# Designing an antibody Fv against archaeal XseB

An arginine stands out on this face of XseB, an archaeal protein: its long, positively charged side chain projects from a helix into a surface rich in acidic residues. The site joins that helical surface to a loop at the target's N-terminus. Every binding outcome and structure described here is computed, and none is measured.

Target sequence: MMEADEMTFEESLRTLEQLVNELEMGNLELDRALEIYERAIALRDHCRKILDECDRRVRKMIETSEGIKKEDLIID

Starting Fv: VH: EVQLVESGGGLVQPGGSLRLSCAASGFPISKYAMHWVRQAPGKGLEWVASISVKKGRTSYADSVKGRFTISADTSKNTAYLQMNSLRAEDTAVYYCAREGAFALGYWGQGTLVTVSS VL: DIQMTQSPSSLSASVGDRVTITCRASQSIIDFLAWYQQKPGKAPKLLIYSASSLRSGVPSRFSGSRSGTDFTLTISSLQPEDFATYYCQQNYWRTGTFGQGTKVEIK

Modelled complex:
Amino acid sequence: MMEADEMTFEESLRTLEQLVNELEMGNLELDRALEIYERAIALRDHCRKILDECDRRVRKMIETSEGIKKEDLIID
Amino acid sequence: EVQLVESGGGLVQPGGSLRLSCAASGFPISKYAMHWVRQAPGKGLEWVASISVKKGRTSYADSVKGRFTISADTSKNTAYLQMNSLRAEDTAVYYCAREGAFALGYWGQGTLVTVSS
Amino acid sequence: DIQMTQSPSSLSASVGDRVTITCRASQSIIDFLAWYQQKPGKAPKLLIYSASSLRSGVPSRFSGSRSGTDFTLTISSLQPEDFATYYCQQNYWRTGTFGQGTKVEIK
């Protein structure tokens, strides 16, 4: 359990930090530690998806800005 | 638009069997854990079972272990709850739900199961 | 197993009142707690996830908080459409132990 979709980056990172702390304390039975680890992986993957989308948007903004600059010079 | 539609509820005698269906649309059930949650008339919510096709995992409440089986058919995008050896205390509205944000974000309308002589 | 003790079982309040509902977990569940609203004849609706995160589309008068194993749902200014039963659910271990519910009645 479960999927992290719909969570924000900040919510996901905070929850991931809490799960890592649980694992580091070292008092968990194996099956519980594995479940917490699976959730940590889901949160990490969710955070990576958000970062990848942000990176894609930034690259698009740079390309649009560069195209606008070239187009402005050509027009005049 | 995520949509869940339960079906298969009805009247059944104690000891009988019934199979519930949860038809999903707007997402593939192969990627999200699906749950059954029930509510006896005038009572609270009780989690019943879950399936994650992605993780190859099923789980059951102690009250239904050995009697109920959750399954999924990804080609039909449908989850099922096979209920055997039904008892009066299994009488409830049965909801299908999908996970999101470490919670149950999407619910169907429910289907009523009545177990009575 | 993790027990969720929800209180009160019911309450009556007037429009505009601040309402609080509490759930206590029998052991640590970190922030893995959700709040649901259920109106008569309808399926539950997710309001809050991760103890304090407001789901998109839920009015900002709803909020959630955690102190240790004590979780609180607050409605800052009760509206007529908030007449409903509210449930907490822990999602920390397996899925999901619900509290017994709190019925909110509008005076």

Numbering is sequential along each chain. Binder residues carry the label VH or VL, and unlabelled residues belong to the target. The arginine is Arg39, contacted by CDR-H3 and the light chain, while the loop runs from Met1 to Thr8. In each round a script makes substitutions in the template, the best design so far, and the variant is compared with it.

## Round 1

With glycine in place of VH Glu99, serine in place of VL Asp31 and aspartate in place of VL Phe32, the Fv is predicted to bind far worse. No reliable pose emerges. In the template, VL Asp31 hydrogen-bonds to Gln18, and VL Phe32 rests against Thr15, Leu19 and Arg39. Replacing that ring with a charge may outweigh any relief from removing VH Glu99, which sits near the like-charged Glu3.

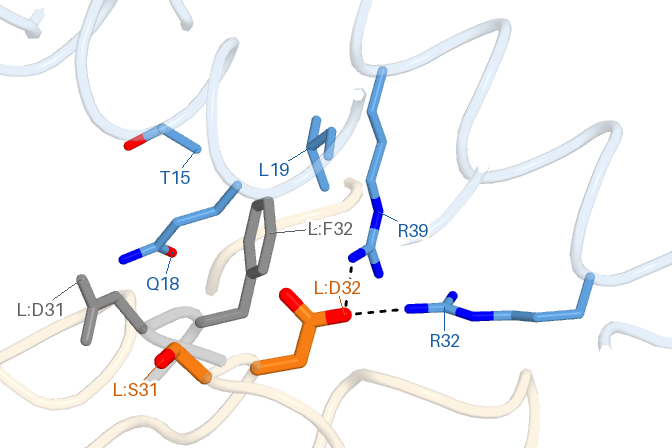
Aspartate in place of VL Phe32 and serine in place of VL Asp31 near Thr15, Gln18, Leu19 and Arg39, with old side chains gray, new ones orange and target residues blue. Each close-up shows one of several predicted models, with close polar atoms joined by dashes; a bond that most other predictions lack is treated as absent in the text.

## Round 2

Isoleucine in place of VH Ala101, proline in place of VL Asp31 and tyrosine in place of VL Ser50 rank far lower, and the complex cannot be modelled with confidence. VH Ala101 normally pairs its backbone with Glu3 and Asp5 and touches Met7, which VL Ser50 also grazes. Larger side chains may crowd this spot, and proline cannot reproduce the side-chain bond to Gln18.

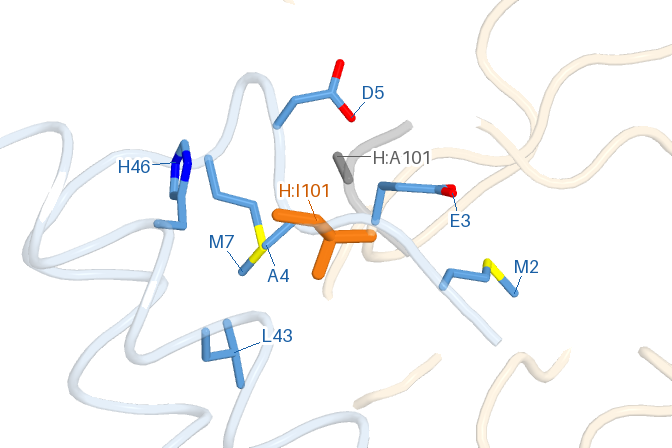
Isoleucine in place of VH Ala101, overlaid on the template's pose near Glu3, Asp5 and Met7.

## Round 3

The predicted effect of leucine in place of both VL Tyr49 and VL Asn91 is strongly negative. Again the pose is uncertain. VL Tyr49, a framework residue, hydrogen-bonds to Glu11 and the Glu6 backbone, which leucine's side chain cannot do. VL Asn91 binds Arg39 through its backbone, so any harm from that substitution is harder to explain.

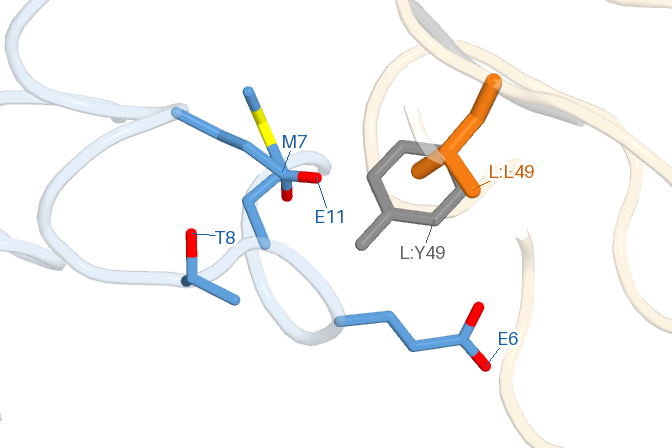
Leucine in place of VL Tyr49, near Glu6, Met7 and Glu11.

## Round 4

Asparagine in place of VH Ala33, tyrosine in place of VH His35 and glutamate in place of VL Tyr92 are predicted to diminish binding. The new VH side chains make little or no target contact. VL Glu92 forms a salt bridge with Arg32 and keeps the backbone bond to Arg39, but loses tyrosine's hydrogen bond to Glu22 and its packing on Arg32 and Ile36. A charge pair may be poor compensation for a broad ring.

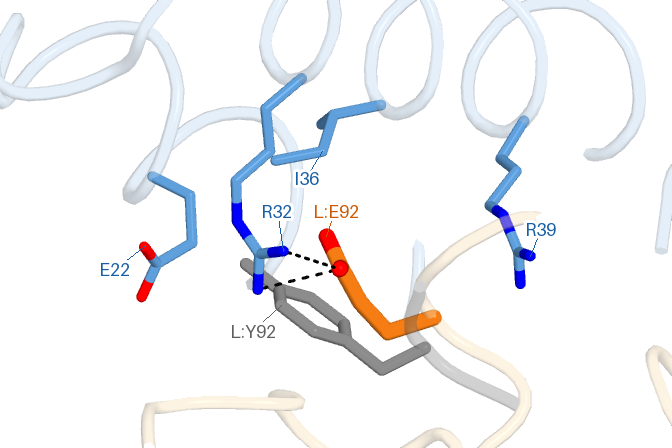
Glutamate in place of VL Tyr92, among Glu22, Arg32, Ile36 and Arg39.

## Round 5

A variant with leucine in place of VH Glu99, arginine in place of VH Phe102 and tyrosine in place of VL Ile30 ranks far lower. It has no dependable pose. The template's VH Phe102 nestles among Met7, Arg39 and Leu43, a largely hydrophobic setting where another positive charge is probably unwelcome. VL Ile30's packing on Gln18 and Glu22 may suffer too.

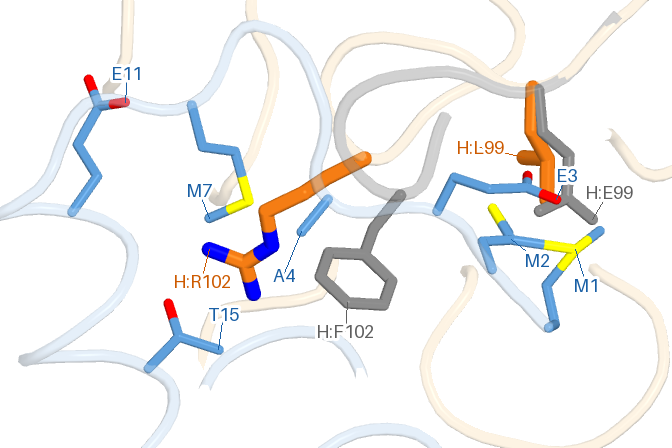
Arginine in place of VH Phe102 and leucine in place of VH Glu99, overlaid on the template's pose near Glu3, Ala4 and Met7.

## Round 6

Tyrosine in place of VH Lys55, valine in place of VH Gly100 and serine in place of VL Trp93 are predicted to boost binding. VH Tyr55 packs on Glu38 and VH Val100 on Glu6, where their predecessors hardly reach the target. VL Ser93 gives up tryptophan's packing on Asp31, Arg32 and Glu35, but VL Tyr92 gains a backbone bond to Arg32 and VL Arg94 settles against Glu35. The new contacts apparently outweigh the loss, and all three substitutions enter the template.

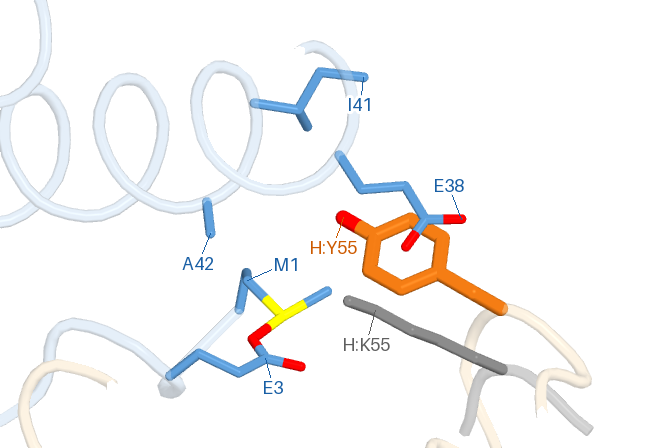
Tyrosine in place of VH Lys55, near Glu38, Ile41 and Ala42.

## Round 7

Given aspartate in place of VH Lys31, asparagine in place of VH Ser52 and serine in place of VH Glu99, the Fv is predicted to bind better. VH Asp31 adds a backbone bond to Met2, VH Asn52 packs on Met1, and VH Ser99 hydrogen-bonds to Glu3. A neutral hydroxyl plausibly suits that carboxylate better than another acid does. VH Phe102 also gains contact with Ala4 and Ala42. The set is carried forward.

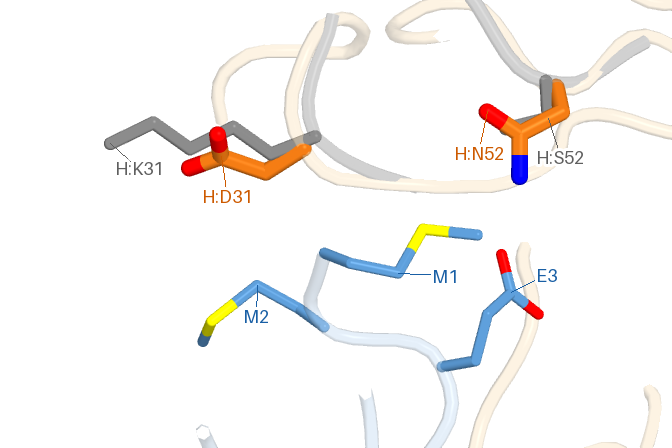
Aspartate in place of VH Lys31 and asparagine in place of VH Ser52, beside Met1, Met2 and Glu3.

## Round 8

Glutamate in place of VH Lys54, proline in place of VH Tyr106 and glutamate in place of VL Arg55 rank far lower. Glu6 loses its hydrogen bond from VH Tyr106, and its salt bridge with VL Arg55 gives way to a like-charge encounter. These changes are the likely cause, since VH position 54 only brushes Met1 before and after.

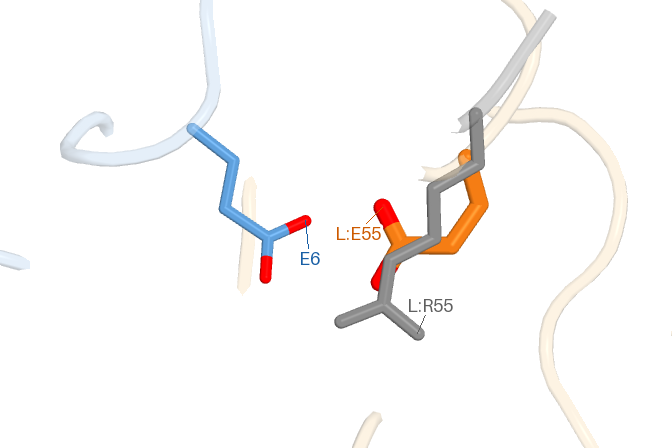
Glutamate in place of VL Arg55, beside Glu6.

## Round 9

For glycine in place of VH Tyr32, leucine in place of VL Arg55 and glutamine in place of VL Tyr92, the predicted effect is strongly negative. VH Gly32 loses the contacts with Met2 and Asp5, and VH Arg98's salt bridge to Asp5 disappears. VL Leu55 touches Glu6 without balancing its charge. VL Gln92 still meets Arg32 but releases Glu22 and Arg39, so both loop and helices lose partners.

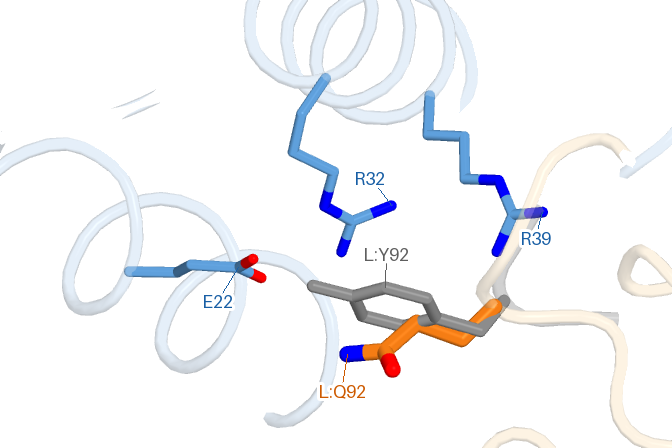
Glutamine in place of VL Tyr92, near Glu22, Arg32 and Arg39.

## Round 10

Valine in place of VH Ala101, with isoleucine in place of VL Asp31, is predicted to bind worse. VL Ile31 trades the Gln18 hydrogen bond for packing on Thr15 and Gln18. VH Val101 adds contact with Glu6 but loses its backbone bond to Asp5, while the VH Phe102 backbone bond and VH Arg98 salt bridge also go. A branched side chain may keep CDR-H3 from lying closely along the loop.

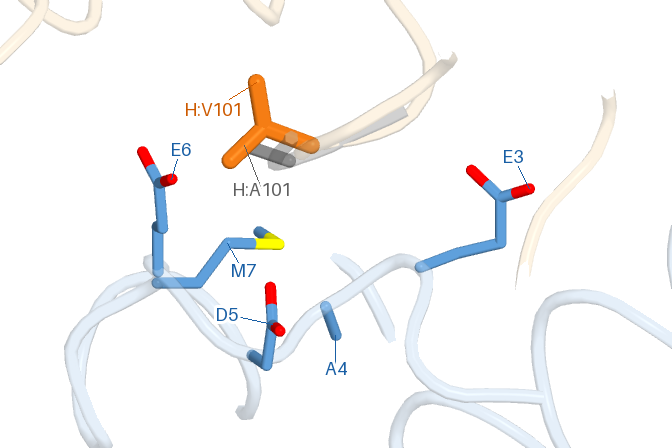
Valine in place of VH Ala101, along the loop from Glu3 to Met7.

## Round 11

The Fv ranks lower with histidine in place of VH Ala33, lysine in place of VH Ser99 and histidine in place of VL Arg55. VH His33 hydrogen-bonds to Glu3, replacing alanine's backbone bond, but VH Lys99 abandons Glu3 and approaches the like-charged Arg39. VL His55 offers Glu6 a hydrogen bond instead of a salt bridge. Both charge changes could contribute.

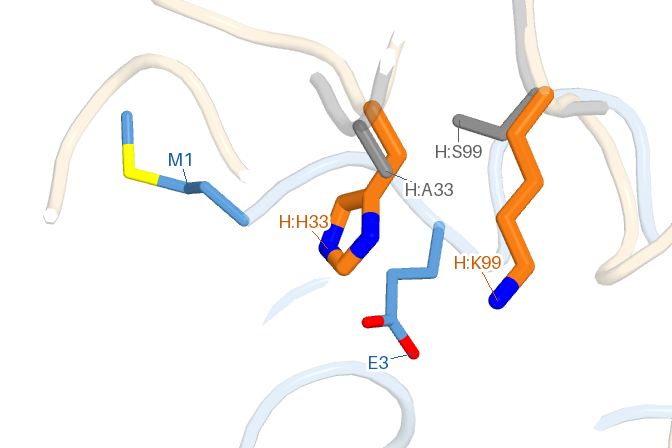
Histidine in place of VH Ala33 and lysine in place of VH Ser99, with Met1 and Glu3.

## Round 12

Serine in place of VH Ala33 and arginine in place of VL Gly96 have a positive predicted effect. VH Ser33 keeps the backbone bond to Glu3 and adds one from its hydroxyl, a plausible gain for little bulk. The contacts reveal no benefit from VL Arg96, which lies near Arg39 where glycine made no steady contact. VH Asn52's packing on Met1 and a VL Arg94 salt bridge to Glu38 are lost. Both substitutions join the template.

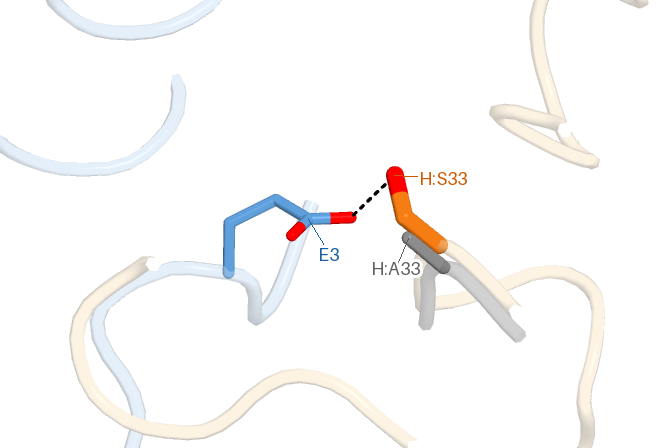
Serine in place of VH Ala33, beside Glu3.

## Round 13

Arginine in place of VH Tyr32, leucine in place of VH Tyr106 and serine in place of VL Tyr49 are predicted to diminish binding. VH Arg32 forms a salt bridge with Asp5, but VH Arg98 loses its own. VL Ser49 retains only a bond to Glu11, VH Leu106 leaves the target, and VL Arg55 lets go of Glu6. Stripping Glu6 of these partners is a likely cost.

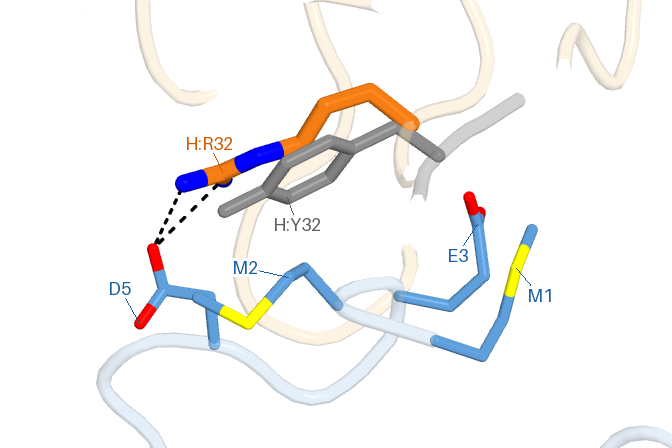
Arginine in place of VH Tyr32, near Met2 and Asp5.

## Round 14

Valine in place of VH Asn52, leucine in place of VH Lys54 and histidine in place of VH Val100 rank far lower. The CDR-H2 replacements both pack on Met1, and VH His100 adds a hydrogen bond to Glu6. However, the backbone bonds from VH Ala101 to Asp5 and VH Phe102 to Glu3 vanish, as does VH Arg98's salt bridge. The larger histidine may unseat its neighbours.

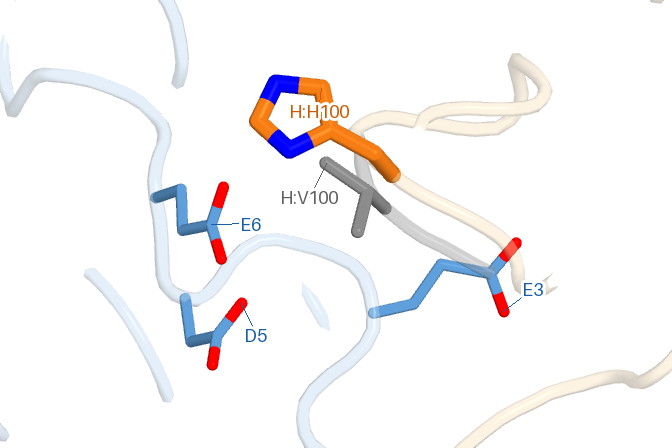
Histidine in place of VH Val100, near Glu3, Asp5 and Glu6.

## Round 15

With glutamate in place of VH Arg57, tyrosine in place of VH Phe102 and arginine in place of VH Tyr106, the Fv is predicted to bind far worse. VH Tyr102 keeps most of its packing and bonds to the Arg39 backbone, while VH Arg106 forms a salt bridge with Glu6. The likeliest problem is Glu38, which now faces an acid instead of its salt-bridge partner and loses contact with VH Tyr55.

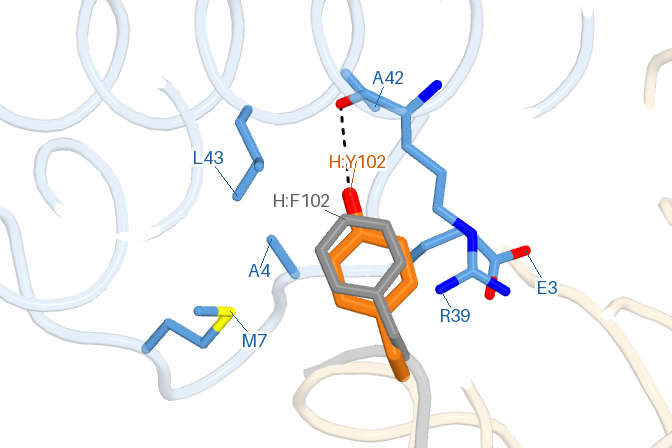
Tyrosine in place of VH Phe102, among Met7, Arg39, Ala42 and Leu43.

## Round 16

Leucine in place of both VH Tyr32 and VH Tyr55 leaves predicted binding essentially unchanged. VH Leu32 still packs on Met2, though no longer on Asp5, and VH Leu55 still covers Glu38. Neither position seems to require an aromatic ring. The template keeps its tyrosines.

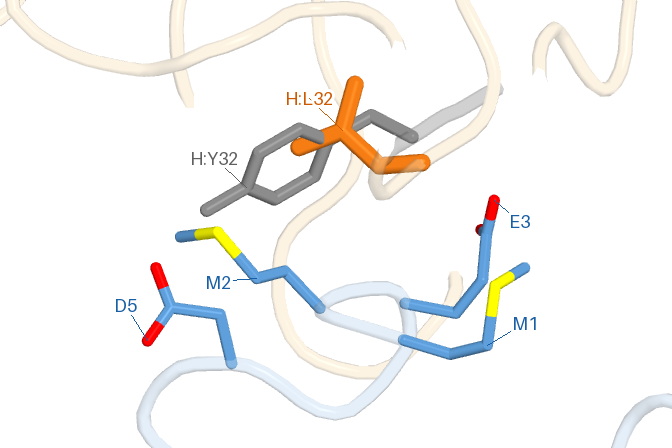
Leucine in place of VH Tyr32, near Met2 and Asp5.

## Round 17

Threonine in place of VH Ala101 and proline in place of VL Tyr49 are predicted to diminish binding sharply. The pose shifts. VH Thr101 bonds to Glu6 and the Met7 backbone instead of pairing with Glu3 and Asp5. VL Pro49 loses tyrosine's contacts with Glu6, Met7 and Glu11, and CDR-H1 releases Met2. The new contacts apparently cannot replace the original alignment.

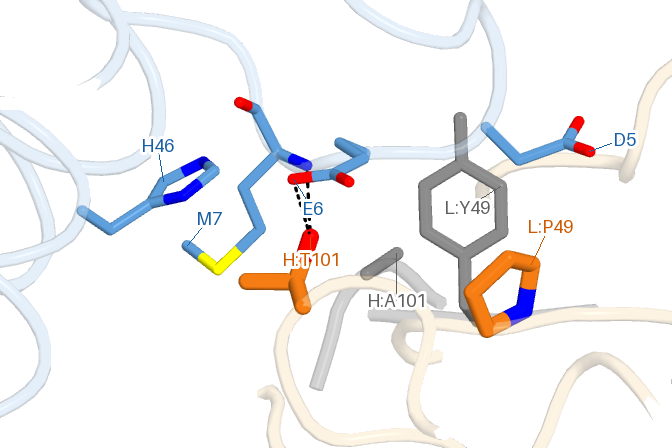
Threonine in place of VH Ala101 and proline in place of VL Tyr49, with the old binder overlaid on the new pose near Asp5, Glu6, Met7 and His46.

## Round 18

Isoleucine in place of both VH Tyr55 and VH Val100, together with lysine in place of VL Arg55, ranks lower. Each keeps its predecessor's contact with Glu38 or Glu6. Yet the same CDR-H3 backbone bonds break as with histidine at VH position 100, suggesting that there is little room beyond valine.

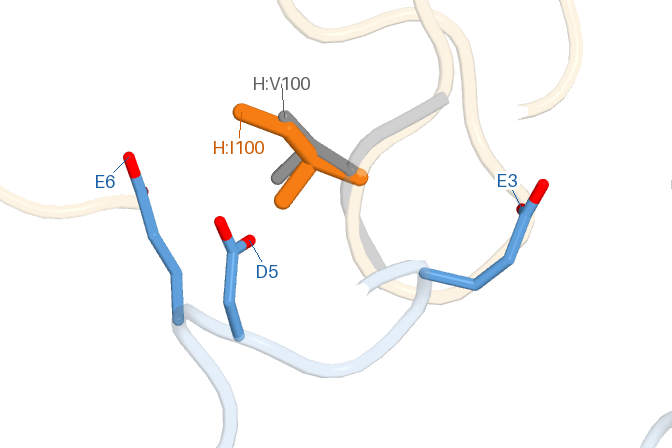
Isoleucine in place of VH Val100, near Glu3, Asp5 and Glu6.

## The resulting Fv

The best design is the round 12 template, which combines the substitutions of rounds 6, 7 and 12. It ranks far higher than the start, and its interface is modelled with confidence.

Final Fv: VH: EVQLVESGGGLVQPGGSLRLSCAASGFPISDYSMHWVRQAPGKGLEWVASINVKYGRTSYADSVKGRFTISADTSKNTAYLQMNSLRAEDTAVYYCARSVAFALGYWGQGTLVTVSS VL: DIQMTQSPSSLSASVGDRVTITCRASQSIIDFLAWYQQKPGKAPKLLIYSASSLRSGVPSRFSGSRSGTDFTLTISSLQPEDFATYYCQQNYSRTRTFGQGTKVEIK

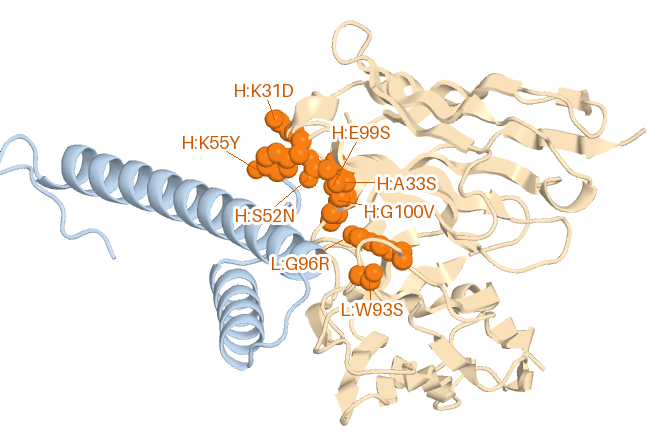
The final complex, with the target pale blue, the binder pale orange and side chains that differ from the start as orange spheres.

## What the target wants

Because substitutions always arrive in groups, preferences at single positions are inferences. The predictions favor close backbone pairing with the N-terminal loop, through VH Asp31, VH Ala101 and VH Phe102. That pairing appears to need alanine at VH 101 and nothing larger than valine at VH 100. Around it, they favor small hydroxyls at VH 33 and 99 for Glu3, VH Arg98 for Asp5, and VL Arg55, VH Tyr106 and VL Tyr49 for Glu6.

On the helices, the favored designs keep VH Phe102 against Arg39 and Leu43, VL Phe32 against Thr15 and Leu19, VL Asp31 at Gln18, and VL Tyr92 across Glu22 and Arg32. Glu38 is best met by VH Arg57 and a packing side chain at VH 55, where leucine, as at VH 32, seems to serve as well as tyrosine.

The predictions argue against acids facing Glu6 or Glu38, against removing the VL aromatic rings at 32, 49 and 92, and against extra bulk in CDR-H3 that gains a side-chain contact at the expense of backbone pairing.